An arginine sits on a helix of our target, offering a positive charge right beside a patch of nonpolar side chains. The protein is TsaB, the dimerization subunit of the tRNA threonylcarbamoyltransferase complex, from a Candidatus Saccharibacteria bacterium, and our binder is a nanobody. Every structure and binding effect we discuss is computed, not measured.

Here is the target: MNILAIRTDKPEAELYAYKDKVELGQLKWQAHLKLSGTIHQKIEEILNKSSISLSELGGIVVFEGPGSFTGLRIGITVANALAYAQAIPVVACAGDDWLNEGIDRLASGNNDKIAKPEYGAPPHITQPRK

Here is the starting nanobody: EVQLVESGGGLVQAGGSLRLFCAASGFTVSDYFMAWLRQAPGKRREWVADIFIGGFIIYADSVKDRFTISRDNAKNTVSLQMNSLKPEDTAIYFCARGAEDWGDDDEDEDGERDYWGQGTQVTVSS

Backbone model:
Amino acid sequence: MNILAIRTDKPEAELYAYKDKVELGQLKWQAHLKLSGTIHQKIEEILNKSSISLSELGGIVVFEGPGSFTGLRIGITVANALAYAQAIPVVACAGDDWLNEGIDRLASGNNDKIAKPEYGAPPHITQPRK
Amino acid sequence: EVQLVESGGGLVQAGGSLRLFCAASGFTVSDYFMAWLRQAPGKRREWVADIFIGGFIIYADSVKDRFTISRDNAKNTVSLQMNSLKPEDTAIYFCARGAEDWGDDDEDEDGERDYWGQGTQVTVSS
């Protein structure tokens, strides 16, 4: 199973390509304000480097959080749109082992159908900016 | 000076429509993440919709298919068309600009915004 993994919880965005449990490649970039404008090109880039066409994807793993509300919304929306367009499963995972957990869930036939972000921590101490 | 000024709020019957406007000055709206958020009495501020630099748009599930965010670059405004309004939509609606350093150590929705308008009241009667 060819797997794309997406993590956008912070300004450095991360993509991974796997075949089953074997890493084929990874791509990280300082996305910042450019995340929404760069993520699709970066997905094409990692798939090309990994010799995977978009039609050969078998599943998507997406990091659900916690993390930036803005970054998570973009990454999860892209993951859901791609899973829908390719008619493939998507799973949302968290924690230090999120990627391996997600790969195992896909291998077990799990499909969240629509990945959702993990929001809702208590307010941060940081004052609002002007 | 960066300013955001909301307008277009009011009292409307359930099933009705309103259009909110956010006039921006001191920056160009197409260069930033722009958002609408709302706060009902006694509740935490809730995200409603984002419009991103490239025109990518995301809605909260509770307003999807009823609300439309848009941007007018010539007028430097962001607007929110609200259709099929429900009493649950009653809130103060805020326009906000995304912070340039979003996502560093901020886990708070409000901390990802650096400028806010004063808000405009929307009241939906049953």

We number each chain sequentially, without an antibody scheme. That arginine, target R73, forms salt bridges with binder D50 and E109. The binder's CDR1 touches target L33, CDR2 lies against target S36, I74 and T77, and CDR3 reaches the loops around target H32 and S68. Each trial mutates the best design so far, which we call the parent sequence.

## Trial 1: D101E and E112D

We lengthen one CDR3 acid with D101E and shorten another with E112D, and predicted affinity falls. In the parent sequence, D101 has no steady contact, while E112 hydrogen-bonds to target S68 and T70 and the backbone of F69 and T70. Aspartate might not reach them, but the variant cannot be placed reliably, and either mutation could be responsible. We keep neither.

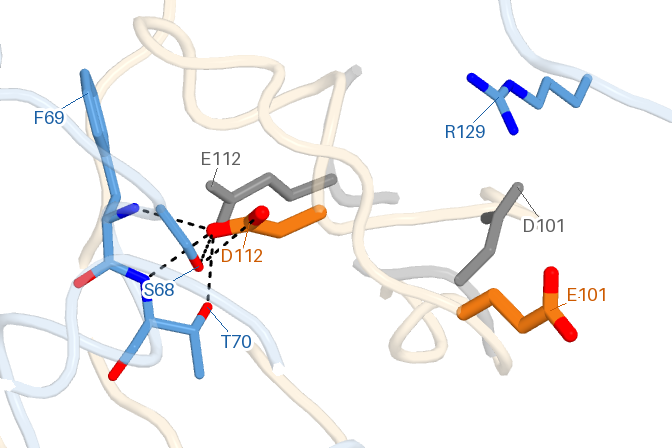
E112D and D101E with target S68, F69, T70 and R129; old side chains are gray, new ones orange and target residues blue. Only one of the repeated predictions is pictured each time, with dashes for its possible hydrogen bonds; the text goes by what most predictions agree on, which may be fewer bonds.

## Trial 2: I53E

I53E, in CDR2, is predicted to strengthen binding. The isoleucine rests only against target L33. Glutamate keeps that contact, adds target K34, and hydrogen-bonds to target S36 and the backbone of S36 and G37. A carboxylate probably satisfies polar groups that a hydrocarbon cannot. E53 joins the parent sequence.

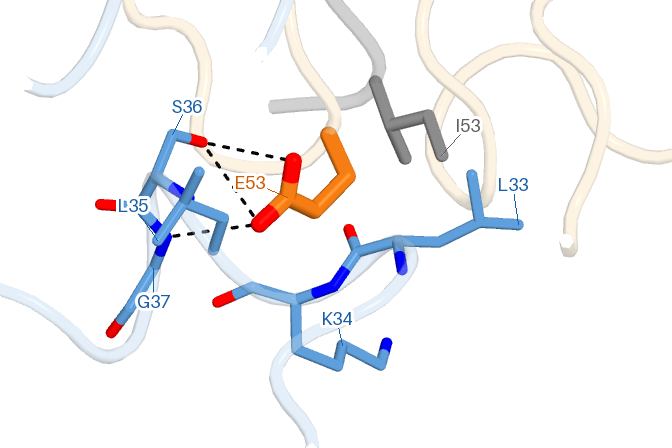
I53E beside the target stretch from L33 to G37.

## Trial 3: W102N

With W102N in CDR3, predicted affinity falls sharply. The tryptophan nestles among target K10, P11, H32, L35, S68 and G71, and hydrogen-bonds to the H32 backbone. The variant has no dependable pose, presumably because asparagine is too small to span these surfaces. Tryptophan stays.

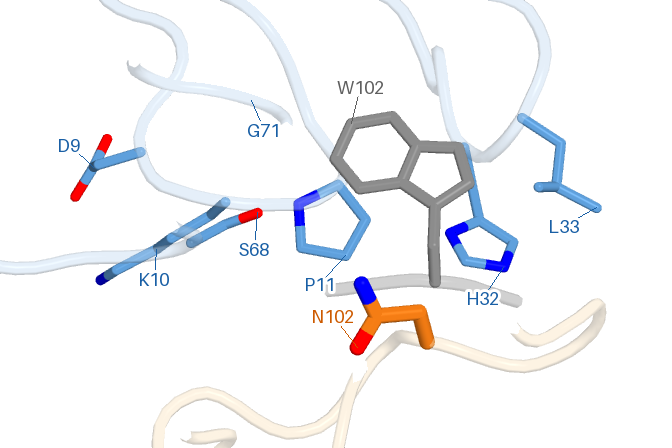
W102N among target K10, P11, H32, S68 and G71.

## Trial 4: D110Y

The CDR3 variant D110Y is expected to be a much weaker binder, so we leave it behind. D110 has no lasting target partner, and the variant's placement is uncertain, so contacts don't explain this. Perhaps the aspartate helps shape the loop between binder E109 and E112.

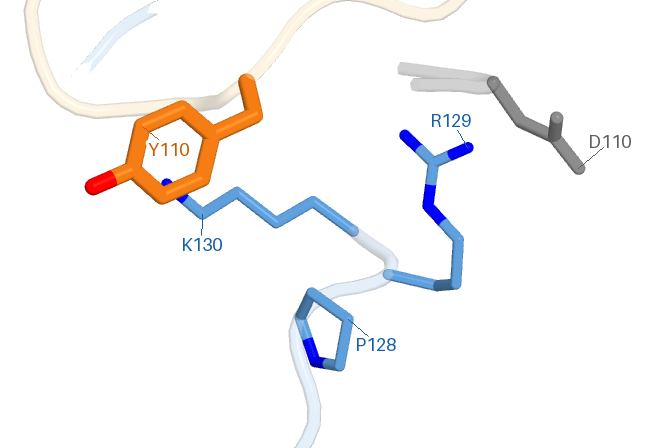
D110Y laid onto the parent's pose, with target P128, R129 and K130.

## Trial 5: D31Y and E109A

Next come D31Y in CDR1 and E109A in CDR3, together predicted to be very harmful. Binder D31 only grazes target L33, whereas E109 lies against target F69 and pairs with R73. No convincing pose emerges. Alanine cannot form that salt bridge, which makes it a suspect, although the tyrosine may contribute. Both are dropped.

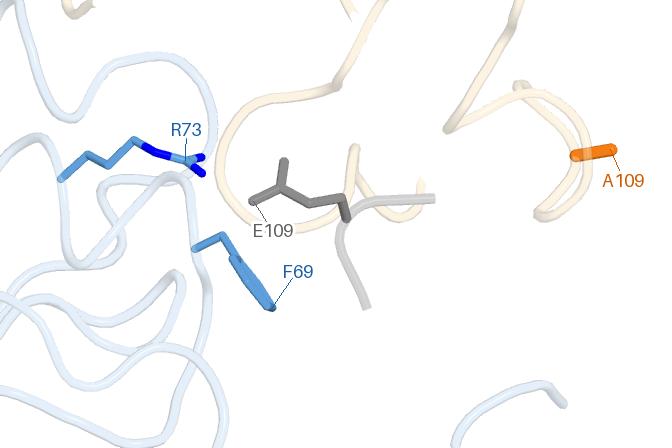
E109A overlaid on the parent's pose, beside target F69 and R73.

## Trial 6: D106P

D106P, in CDR3, leaves predicted affinity about the same. The aspartate has no regular contact, and proline just brushes target G67 and S68. This spot seems to tolerate both a lost charge and a stiffer backbone, but without a gain the parent sequence stands.

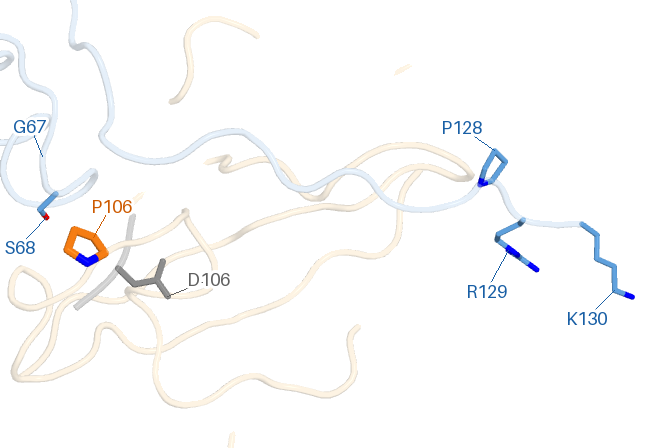
D106P with target G67, S68 and P128 to K130.

## Trial 7: D108N

Turning a CDR3 acid into an amide, D108N is predicted to be harmless. D108 skims target F69, while asparagine rests on target H124 and hydrogen-bonds to it. A new hydrogen bond need not pay, possibly because it replaces one with water. We retain D108.

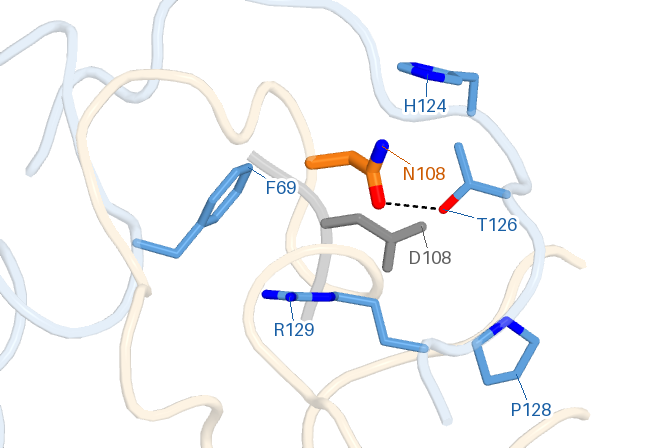
D108N with target F69, H124 and T126.

## Trial 8: F33I and D104P

Combining F33I in CDR1 with D104P in CDR3 is predicted to weaken binding. Binder F33 covers target L33, T70 and I74, and isoleucine reaches only L33. Position 104 trades a faint touch on target P11 for packing against K10. Meanwhile, binder E53 loses its contact with target L33 and its bond to the S36 backbone. Thinner packing is a plausible cause, but we cannot separate the mutations, and neither goes forward.

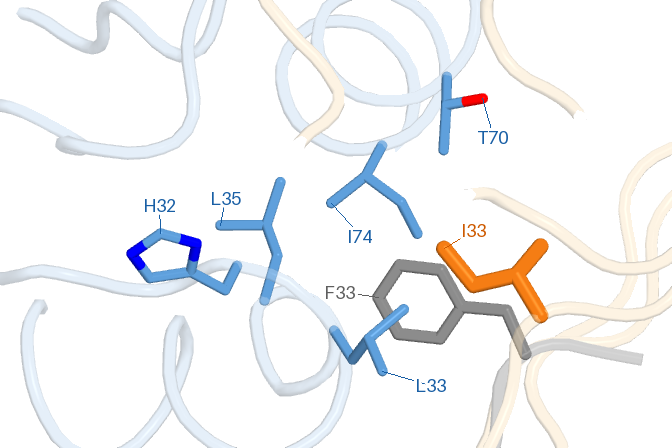
Binder mutation F33I facing target L33, T70 and I74.

## Trial 9: D104Y and E107M

D104Y and E107M remove two CDR3 acids, and predicted affinity hardly moves. Position 104 gives up its glancing contact with target P11, and 107 stays at the fringe of target F69. The salt bridge from binder D50 to target R73 also disappears, with no evident net cost. The parent sequence is unchanged.

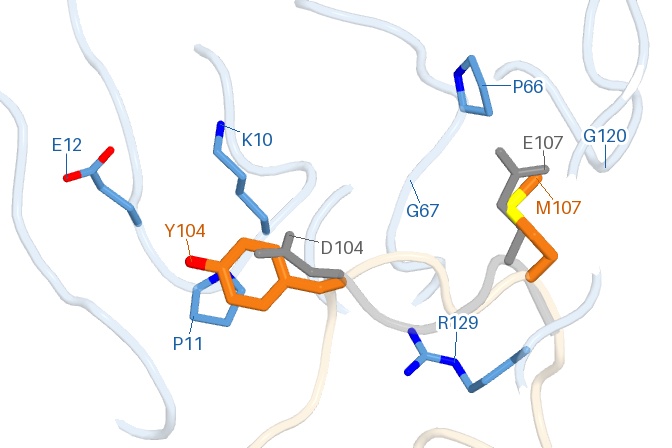
E107M and D104Y with target K10, P11, G67 and R129.

## Trial 10: F52I and I58V

When we trim CDR2 with F52I and I58V, predicted affinity falls steeply. F52 sits against target S36, T70 and I74, and I58 against target R73 and I74. The variant finds no trustworthy pose. Both replacements are still hydrophobic, suggesting that size or shape matters at one or both positions. We discard the pair.

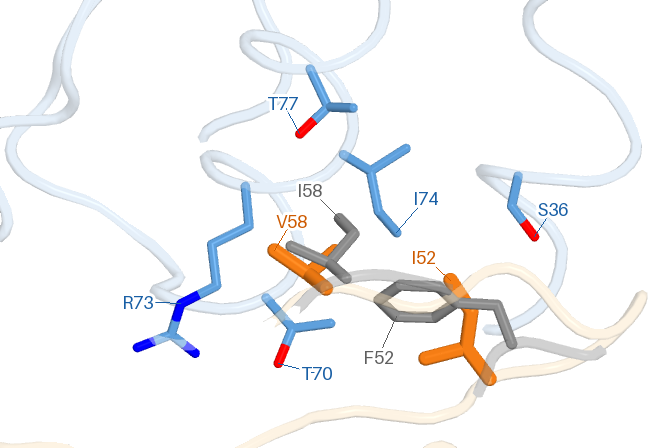
F52I and I58V against target S36, T70, R73, I74 and T77.

## Trial 11: G54S

G54S, also in CDR2, is predicted to be helpful. Glycine scarcely meets target S36, whereas serine presses against it and makes a hydrogen bond. The small hydroxyl side chain appears to extend the polar network around binder E53. We carry S54 forward.

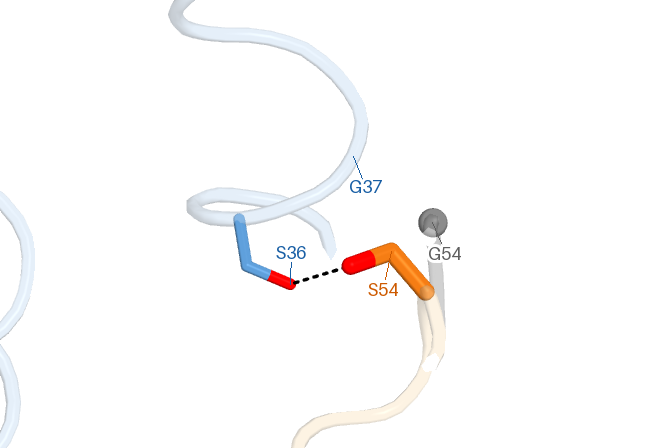
G54S beside target S36 and G37.

## Trial 12: F56M and D106A

Now we pair F56M in CDR2 with D106A in CDR3, and predicted affinity rises substantially. Phenylalanine contacts target S36, T77 and V78; methionine keeps the first two and exchanges V78 for I74. Position 106 has no steady partner before or after. Elsewhere, the backbone of binder E100 gains a hydrogen bond to target H32, and binder R113 loses one to target T70. Flexible methionine may fit the helix better, though neither mutation is tested alone. Both enter the parent sequence.

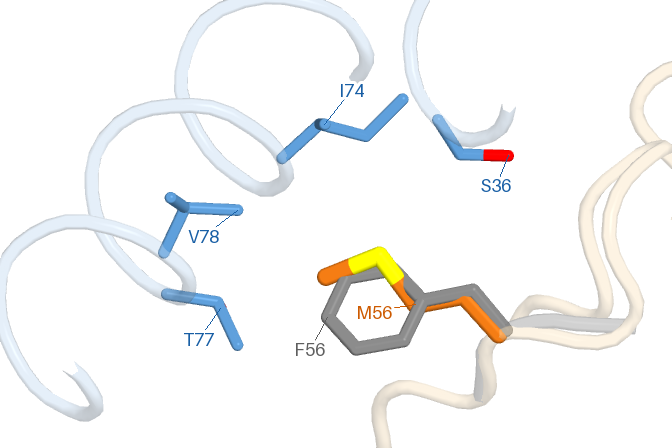
F56M with target S36, I74, T77 and V78.

## Trial 13: I58F and E109Q

I58F in CDR2 with E109Q in CDR3 is expected to give a far weaker binder. Both original residues meet target R73: I58 lies against it and T77, and E109 supplies a countercharge. The variant's pose is unresolved. Glutamine lacks the charge and phenylalanine could crowd the helix, so either may be at fault. Neither is kept.

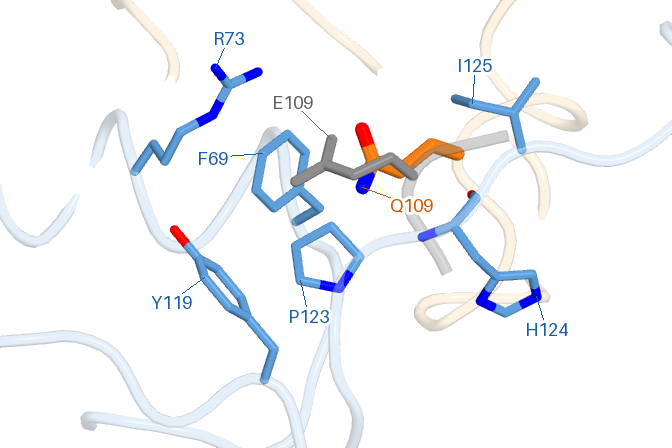
E109Q with target F69, R73, Y119 and H124.

## Trial 14: E109Y

On its own, E109Y is predicted to weaken binding greatly. Tyrosine still lies on target F69, but the R73 salt bridge is gone and the pose shifts. Binder F33 loses target I74, and binder E100 loses its bond to target H32. Binder D101 now pairs with target R129, and binder Y115 and W116 touch target K130 and P128, apparently without compensating. This points to a need for charge at 109, consistent with the alanine and glutamine variants. E109 remains.

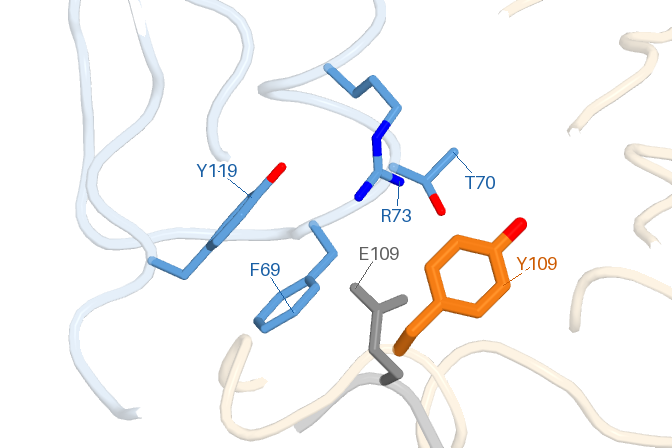
E109Y with target F69, T70, R73 and Y119.

## Trial 15: D101E

We revisit D101E alone, and it is predicted to be harmful. Aspartate lightly touches target P11, while glutamate has no stable contact. Binder R113 regains its bond to target T70, but binder E100 and W102 lose theirs to target H32. The longer side chain may unsettle CDR3, so we keep D101. This also cautions us against blaming E112D alone for the first trial.

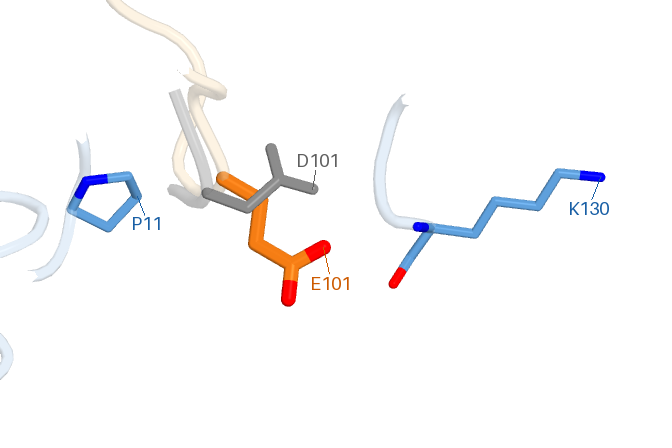
D101E with target P11 and K130.

## Trial 16: D50S and I58K

With D50S and I58K in CDR2, predicted affinity falls a long way. D50 forms a salt bridge with target R73, and I58 leans on target R73 and T77. We have no reliable pose for the variant, but removing an acid while adding a positive charge beside an arginine could well be repulsive. We set both aside.

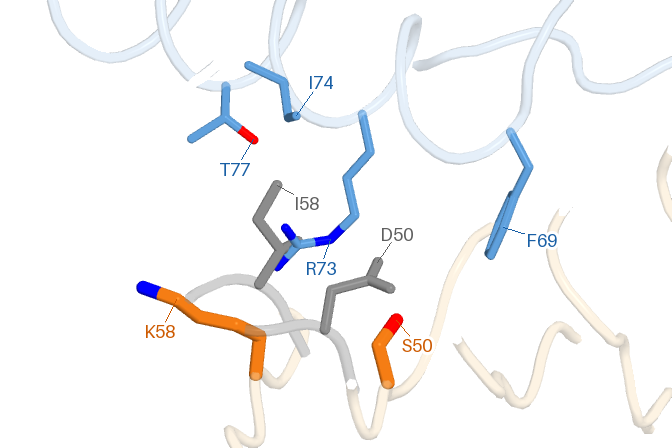
I58K and D50S around target F69, R73, I74 and T77.

## What this target wants

The best design comes from trial 12. It carries I53E, G54S, F56M and D106A, has a confidently modelled interface, and is expected to be a much stronger binder than the start.

Here is its sequence: EVQLVESGGGLVQAGGSLRLFCAASGFTVSDYFMAWLRQAPGKRREWVADIFESGMIIYADSVKDRFTISRDNAKNTVSLQMNSLKPEDTAIYFCARGAEDWGDDAEDEDGERDYWGQGTQVTVSS

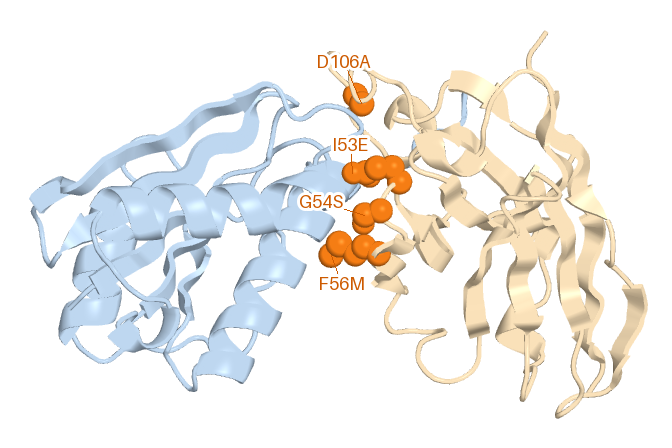
The final complex, with the target pale blue, the binder pale orange and side chains that differ from the start as orange spheres.

The predictions favor negative charge around target R73, most clearly from binder E109; the case for D50 is less certain. They favor a large aromatic, binder W102, among the loops bearing target P11, H32 and S68, and hydrogen-bonding side chains, binder E53 and S54, at target S36. Hydrophobic binder residues F33, F52, M56 and I58 cover the target helix from T70 to T77, and binder E112 bonds to its beginning, although our evidence for these comes from paired mutations.

The same predictions argue against neutralizing binder position 109, shrinking the contacting aromatics, or making the surroundings of target R73 more positive. Binder positions 104 and 106 to 108 can accept some changes. But sparse contact is no guarantee of freedom: D101 and D110 hardly meet the target, and the predictions prefer aspartate to the replacement tried at each.